# Side-chain preferences of a minibinder for endoribonuclease YbeY

Target, endoribonuclease YbeY from Eubacteriales: MDIVINNENNYPIEASYEDTMKKIASLALEKEGLDDNYEVGLTYVSKEEIRDLNRDYRDIDKVTDVLSFPLIEDFSSDETLLGDVVISYEVAQEQAKEYGHSLEREIMFLFTHSILHLLGYDHIEDDERLIMEQRQREILDELKITR

Starting minibinder, 74 residues: MTREERAERLRQMSYFARLVFIHRELEAMLRGMESGDEEGLEILRELGGSMSYSEIKALSEIVKEILRPFLEDR

Modelled complex:
């Protein structure tokens, strides 16, 4: 499992986050019956930058907390680029404060959510949402990532 | 920015970041051709060679199509 990190705004991200994120992604892949020979892109952005991405590529001119860009539709292929995760650092800070848990916990929650999207999970329908949310809790609980 | 400086920056980016960078460069070239935008004209001189407007526009649309939709969390 490899993570290519883009942090051009120099947000104060602890070096340990990458190791935790690799464990999250590897565990998510294991639960899908996949090995962990994949690469994930991770970009930390501002509120304005994620709004621009959302507008330019989704036609939604709104701030959001995370965007996911899946690259694999057929996991039996030899493709190793799983996709990209884009996290708004500022929105993660605000949500951590609002929900009463650490910034680290919020970032790991958003990362886990996005990884499940890269693996083909969706939450358009209510039953899909419940399945995705349960898997997300299982991963975070198993890795002891708590408030 | 030179061709080599661009290549070095792109080598350090993830797949998504590379496509966004390339898409923005192509769109800037189009603005240079459409309105004489100084940034776009500089990019055209450095990268554009003999490419036509329709060739640049088609590439920009293809790269934009590769940038897949996603979900807002919450």
């Amino acid at each position: 499992m490899d993570i290519v990190i883009n942090n051009e705004n120099n947000y104060p991200i602890e070096a340990s986050y990458e190791d935790t994120m690799k464990k999250i992604a590897s565990l998510a892949l294991e639960k899908e019956g996949l090995d962990d020979n994949y690469e994930v892109g991770l970009t930390y952005v501002s509120k304005e930058e994620i709004r621009d991405l959302n507008r330019d590529y989704r036609d939604i001119d709104k701030v959001t907390d995370v965007l996911s860009f899946p690259l694999i539709e057929d996991f039996s292929s030899d493709e190793t680029l799983l996709g990209d995760v884009v996290i708004s650092y500022e929105v993660a800070q605000e949500q951590a404060k609002e929900y009463g848990h650490s910034l680290e916990r919020e970032i790991m929650f958003l990362f886990t959510h996005s990884i499940l999207h890269l693996l083909g999970y969706d939450h358009i329908e209510d039953d899909e949402r419940l399945i995705m949310e349960q898997r997300q809790r299982e991963i975070l609980d198993e890795l002891k990532i708590t408030r | 920015m030179t061709r080599e400086e661009r290549a070095e920056r792109l080598r350090q980016m993830s797949y998504f970041a590379r496509l966004v960078f390339i898409h923005r460069e192509l769109e800037a070239m189009l603005r240079g051709m459409e309105s004489g935008d100084e940034e776009g004209l500089e990019i055209l001189r450095e990268l554009g060679g003999s490419m036509s407007y329709s060739e640049i526009k088609a590439l920009s649309e293809i790269v934009k199509e590769i940038l897949r939709p996603f979900l807002e969390d919450r």

The site combines a helix of the target (L53, D56, Y57, R58) with several of its strands (V4, N6, V66 to P70, D84, V86). The binder meets it with helices 2 and 4, the loop before helix 2 and its C-terminal tail. All structures and effects on binding described here are computed, and none has been checked by experiment.

## Helices 2 and 4 and their flanking residues

R9L/Y15H is predicted to make the starting design bind worse. Originally, binder R9 forms a salt bridge with target E8, and binder Y15 rests against target L71 and L81. The candidate cannot be placed reliably, so the cause is inferred: leucine cannot pair with a carboxylate, and histidine offers the target's leucines less nonpolar surface.

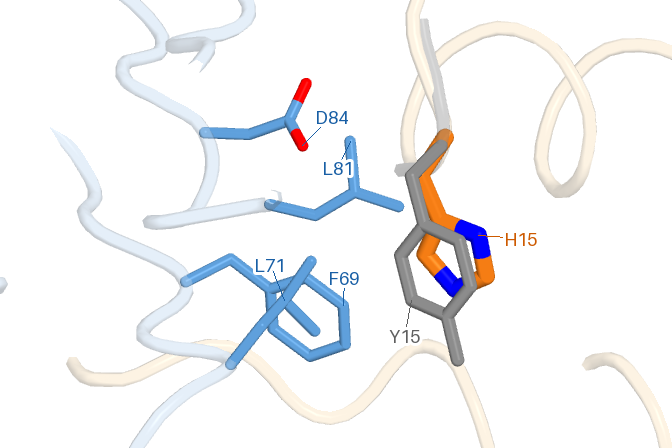
Y15H near target F69, L71, L81 and D84, with the old side chain gray, the new one orange and target residues blue. Here and below, any dashes link polar atoms that lie close in one sampled model; some don't hold up in repeat predictions, and the text doesn't count them.

Given L67F/D73E, the candidate is expected to roughly equal the best design so far, which is still the start. Binder F67 keeps the leucine's contact with target Y57 and adds target F69. Binder D73 lies near the like-charged target D65, whereas the longer glutamate forms a salt bridge with target R58. These seemingly favorable contacts do not explain the unchanged result.

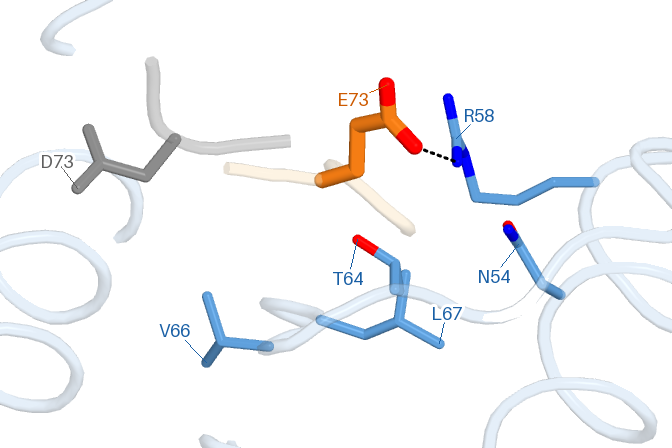
D73E near target R58, T64, V66 and L67, with the old binder laid onto the new pose.

Carrying V20K/R24H, the binder is predicted to be weaker than the start. Binder V20 in helix 2 sits against target L53 and Y57, while binder R24 only grazes the same target helix. No dependable pose emerges, but placing a charged lysine on that largely nonpolar patch is a plausible cost.

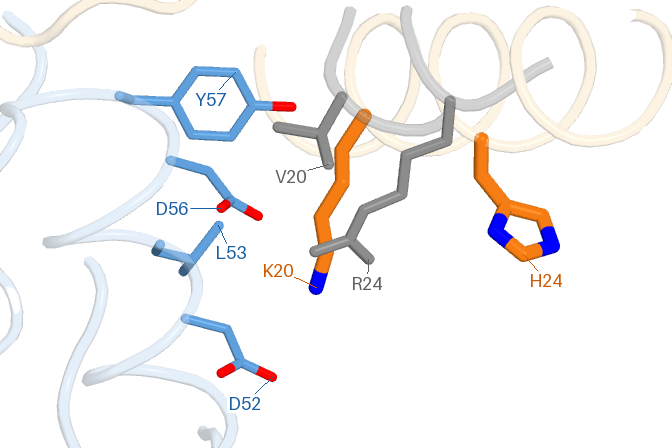
V20K/R24H beside target D52, L53, D56 and Y57.

R24A/E72L leaves predicted binding about the same. Alanine gives up the arginine's marginal contacts with target D52, L53 and D56. In the binder's tail, L72 skims target R58 and V66, as the glutamate does, and also target L67 and H117. Neither position appears to contribute much in this design.

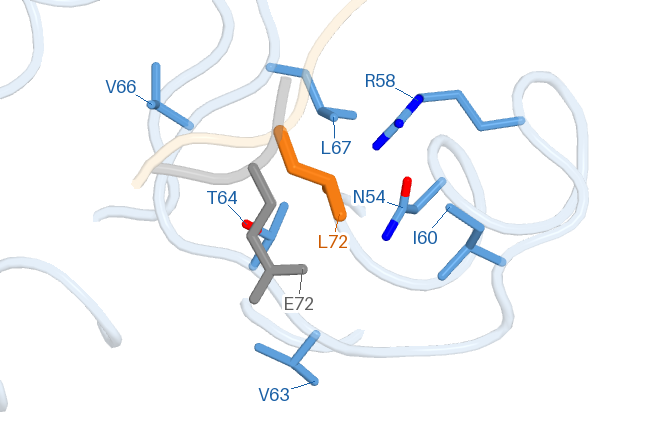
E72L near target N54, R58, V66 and L67.

Given S14V/A17G, the candidate is expected to fall far short of the start. Binder S14, just before helix 2, touches target V4 and hydrogen-bonds to target N6 and D84, both of which binder A17 lightly brushes. The new binding mode is uncertain. Valine lacks the serine's hydroxyl and glycine tends to loosen a helix, so either mutation could be responsible.

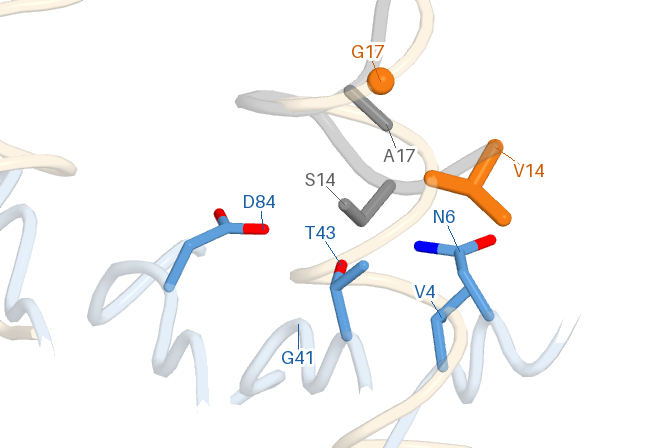
S14V/A17G laid onto the earlier pose, near target V4, N6 and D84.

Carrying F16L/V20L, the binder is modeled as weaker than the start. Binder F16 spans target L53, F69, D84 and V86, with binder V20 one helical turn away. The candidate has no well-defined placement. Since both replacements remain hydrophobic, shape probably matters: leucine may underfill the ring's space or crowd the valine's.

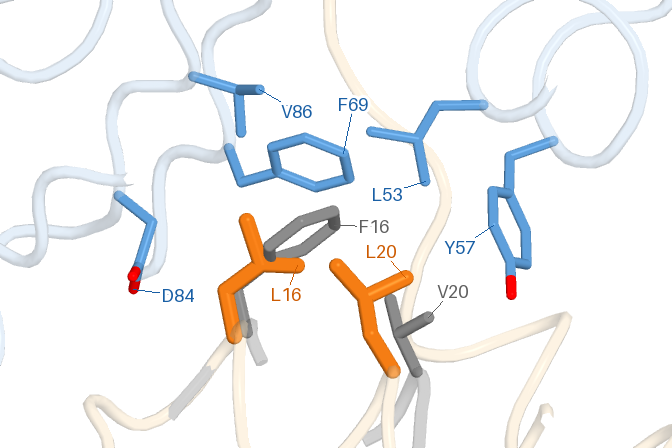
F16L/V20L among target L53, Y57, F69, D84 and V86.

M13R/L71H lowers predicted binding. Both loop residues are initially peripheral, with binder M13 brushing target V4, N6 and E8, and binder L71 brushing target R58 and L67. Both replacements are more polar, but such faint contacts, without a trustworthy new pose, leave the loss unexplained.

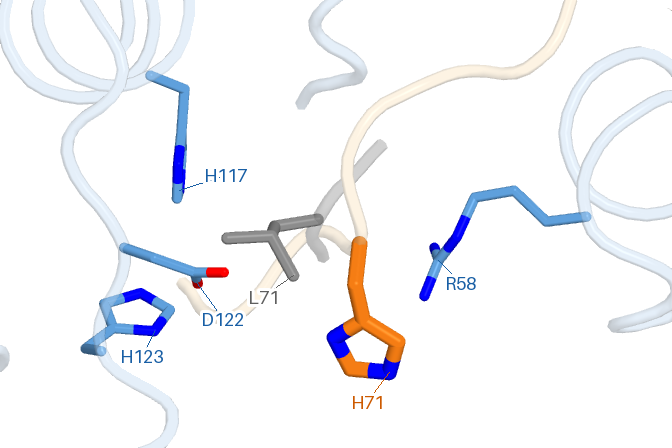
L71H near target R58, H117, D122 and H123.

Given R68H/F70D, the candidate is expected to bind about as well as the start. In helix 4, binder R68 has no stable partner, and histidine only just reaches target Y57. Binder F70 lies against target F69, whereas aspartate meets target P70 and approaches the like-charged target E73. This tolerance suggests that the ring at binder position 70 is dispensable.

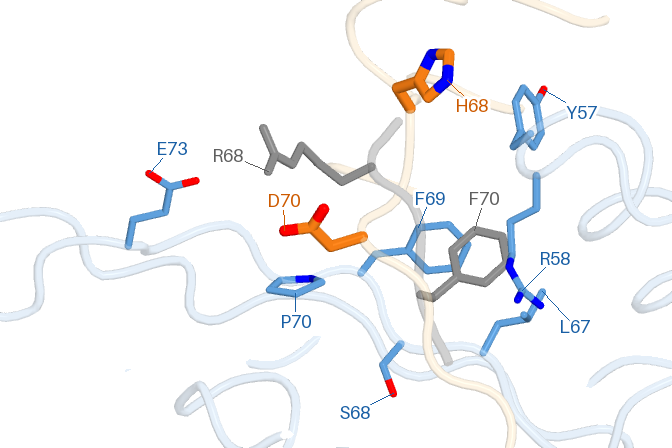
R68H/F70D near target Y57, F69, P70 and E73.

Carrying F16Y/F70E, the binder has weaker predicted affinity than the start. Both original phenylalanines contact target F69, and the candidate's pose is unresolved. Because the previous candidate tolerates an acid at binder position 70, the hydroxyl added to the mostly nonpolar surroundings of position 16 is the likelier problem, although neither mutation is tested alone.

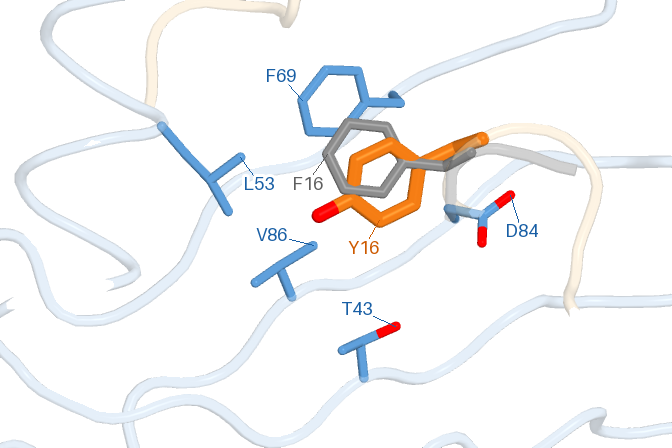
F16Y among target T43, L53, F69, D84 and V86.

## Helix 4 and the tail

K64Y/L71G makes little difference to predicted binding. Binder Y64 retains the lysine's contact with target Y57 and adds a hydrogen bond to the backbone of target D56. Glycine drops the leucine's slight contacts with target R58 and L67. The two effects may be small or may cancel.

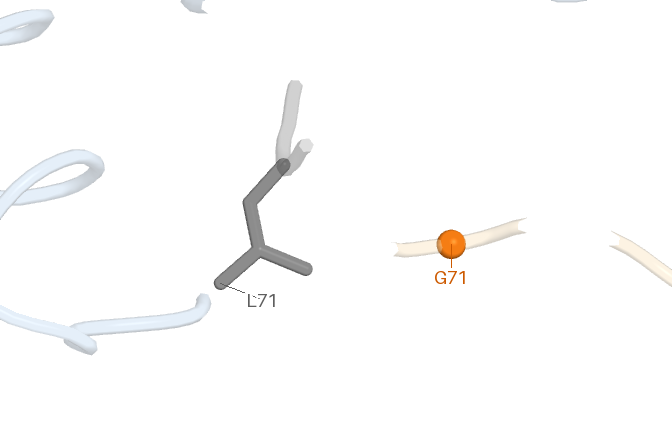
L71G, with the old binder laid onto the new pose.

Given L67V/D73A, the candidate is expected to far surpass the start, and both mutations are carried forward. Binder V67 contacts target F69 as well as Y57. Alanine removes the negative charge near target D65 and lies loosely against target R58, T64, V66, L67, H117 and H123. Elsewhere, binder Y15 and L19 gain contact with target F69, and binder R68 with target Y57.

Relief of charge repulsion may contribute, but L67F/D73E also avoids target D65 and reaches target F69 without a net gain. Smaller, uncharged side chains may therefore help by letting this end of the binder settle closer.

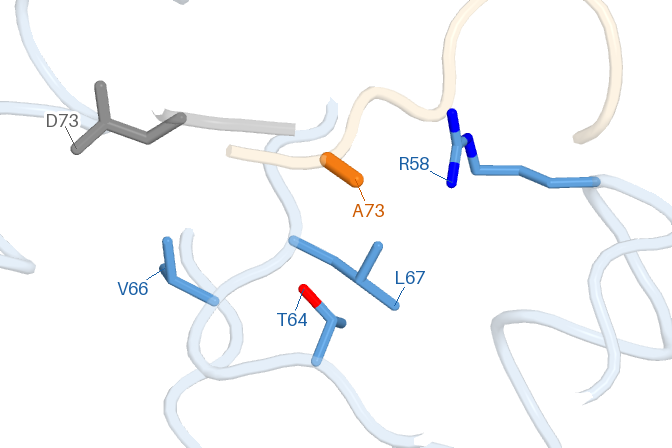
D73A near target R58, T64, V66 and L67, with the old binder laid onto the new pose.

## The start of helix 2 and the C-terminus

Carrying S14N/F16R, the binder is predicted to be far weaker than the best design so far. No reliable complex is obtained. Arginine would put a charge where binder F16 meets target F69 and V86, and the nearby target D84 apparently does not compensate. The larger asparagine may also disturb the hydrogen bonds from binder S14 to target N6 and D84.

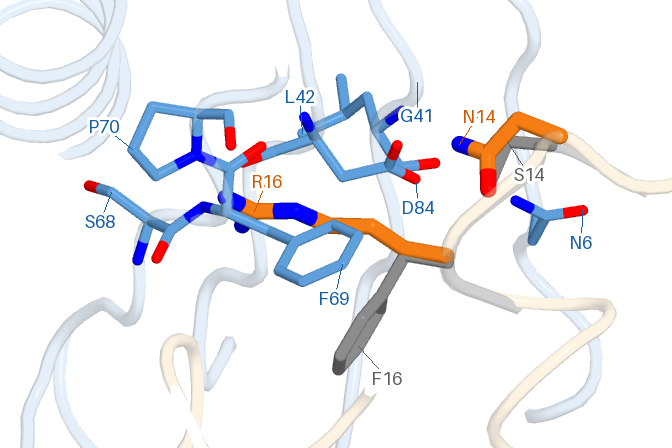
S14N/F16R laid onto the earlier pose, near target N6, F69, P70 and D84.

Y15F/R74V improves predicted binding, and both mutations are kept. Binder F15 contacts target F69 and L71 just as the tyrosine does. Binder R74 forms a salt bridge with target D65 and lies along target V66, L110 and H113. Valine gives up that bridge and nestles against target V66, H113 and H117, while its backbone hydrogen-bonds to target H113 and H123.

Binder L71 also gains target L53, and binder L19 loses target F69. The rearrangement suggests a better-seated tail, though a contribution from Y15F cannot be excluded.

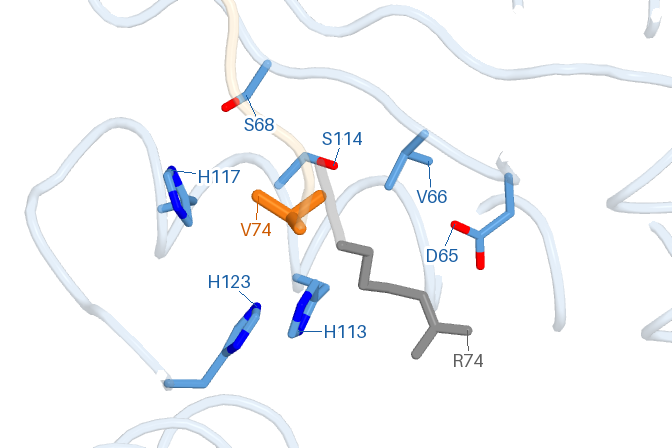
R74V near target D65, V66, H113, H117 and H123.

## Around target Y57 and F69

Given F70W/L71A, the candidate is expected to fall short of the best design so far. Tryptophan keeps the phenylalanine's contact with target F69. Binder L71, by now surrounded by target L53, Y57, R58, L67 and F69, loses both target leucines when shortened to alanine. Binder F16 also trades target V86 for target L71, while binder R9 and H23 gain packing against target E8 and D56, respectively. An underfilled pocket is a plausible cause, but the bulkier tryptophan may share responsibility.

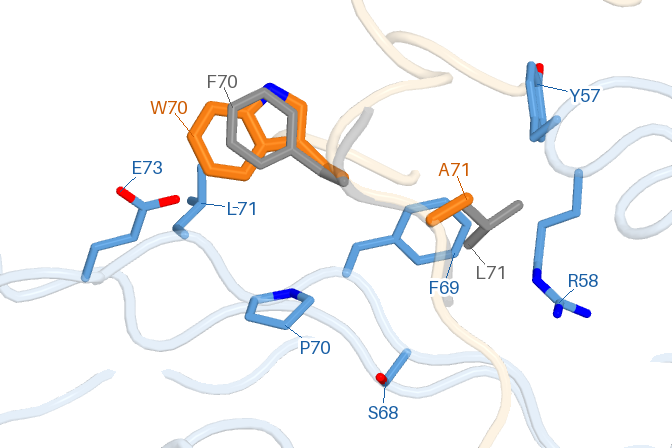
F70W/L71A near target Y57, R58, F69 and P70.

Carrying R24N/R68Y, the binder is computed to be far weaker than the best design so far. In that design, binder R24 and R68 form salt bridges with target D56 and D59, respectively. Asparagine makes no lasting contact, while tyrosine lies against target Y57 and R58 and hydrogen-bonds to target D59. Binder K64 gains a hydrogen bond to the backbone of target D56, but the tail loses its contact with target L53 and its hydrogen bond to target H123.

Losing both salt bridges may explain the drop. Earlier candidates tolerate replacing either arginine, but they derive from the start, where neither bridge is present.

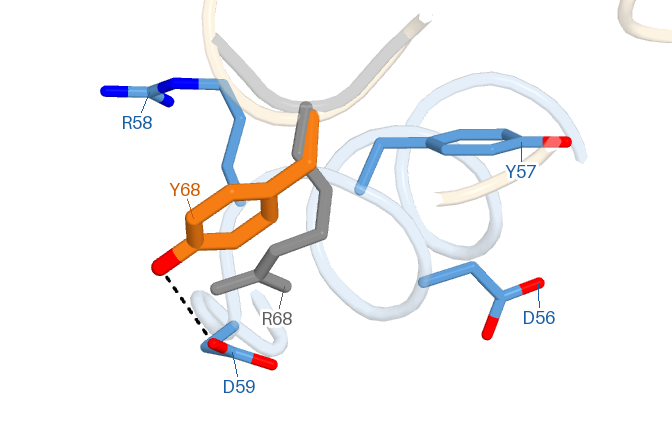
R68Y beside target D56, Y57, R58 and D59.

V67I/F70R strengthens predicted binding, and both mutations are retained. Binder I67 stays against target Y57, binder R70 stays against target F69, and binder L19 regains target F69. Isoleucine keeps the valine's β-branching with slightly more bulk, and arginine can lie along an aromatic ring. Either could help, and the nearly unchanged contacts do not distinguish them.

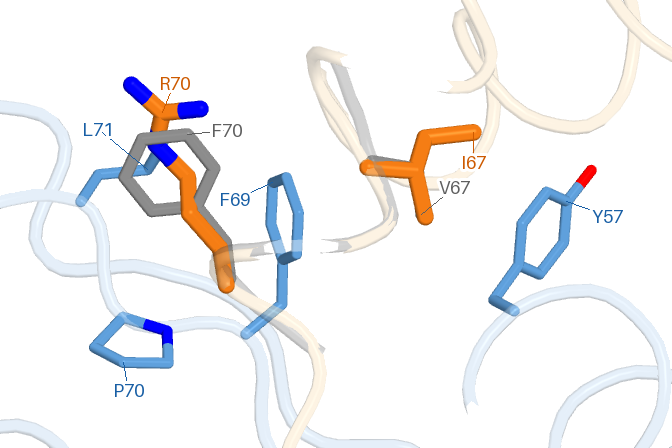
V67I/F70R near target Y57, F69, P70 and L71.

## The whole interface

The best design overall carries Y15F/L67I/F70R/D73A/R74V relative to the start. It is predicted to bind far better, and its interface is modeled with confidence.

Final sequence: MTREERAERLRQMSFFARLVFIHRELEAMLRGMESGDEEGLEILRELGGSMSYSEIKALSEIVKEIIRPRLEAV

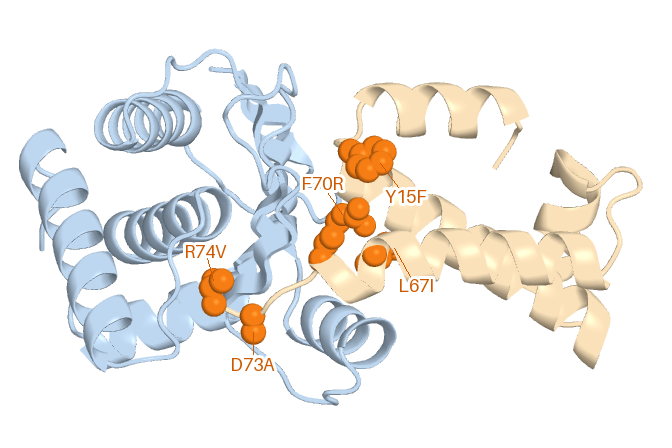
The final complex, with the target pale blue, the binder pale orange and side chains that differ from the start as orange spheres.

The predictions favor a hydrophobic center over target L53, Y57 and F69, supplied by binder F15, F16, L19, V20 and L71 and a β-branched residue at position 67. Polar contacts border it: binder S14 with target N6 and D84, binder H23 with target Y57, and binder R9 and R68 with target E8 and D59. Binder R24, which can pair with target D56, also appears worth keeping. In the tail, the favored designs have small, uncharged residues at positions 73 and 74, with the terminal backbone reaching target H113 and H123. Binder position 70 is more permissive, with arginine in the best design.

The predictions disfavor candidates that replace binder S14 or F16, put lysine or leucine at position 20, shorten L71 once it is packed, or remove the arginines facing target D56 and D59 together. Because every candidate carries a pair of mutations, these preferences for individual positions remain inferences.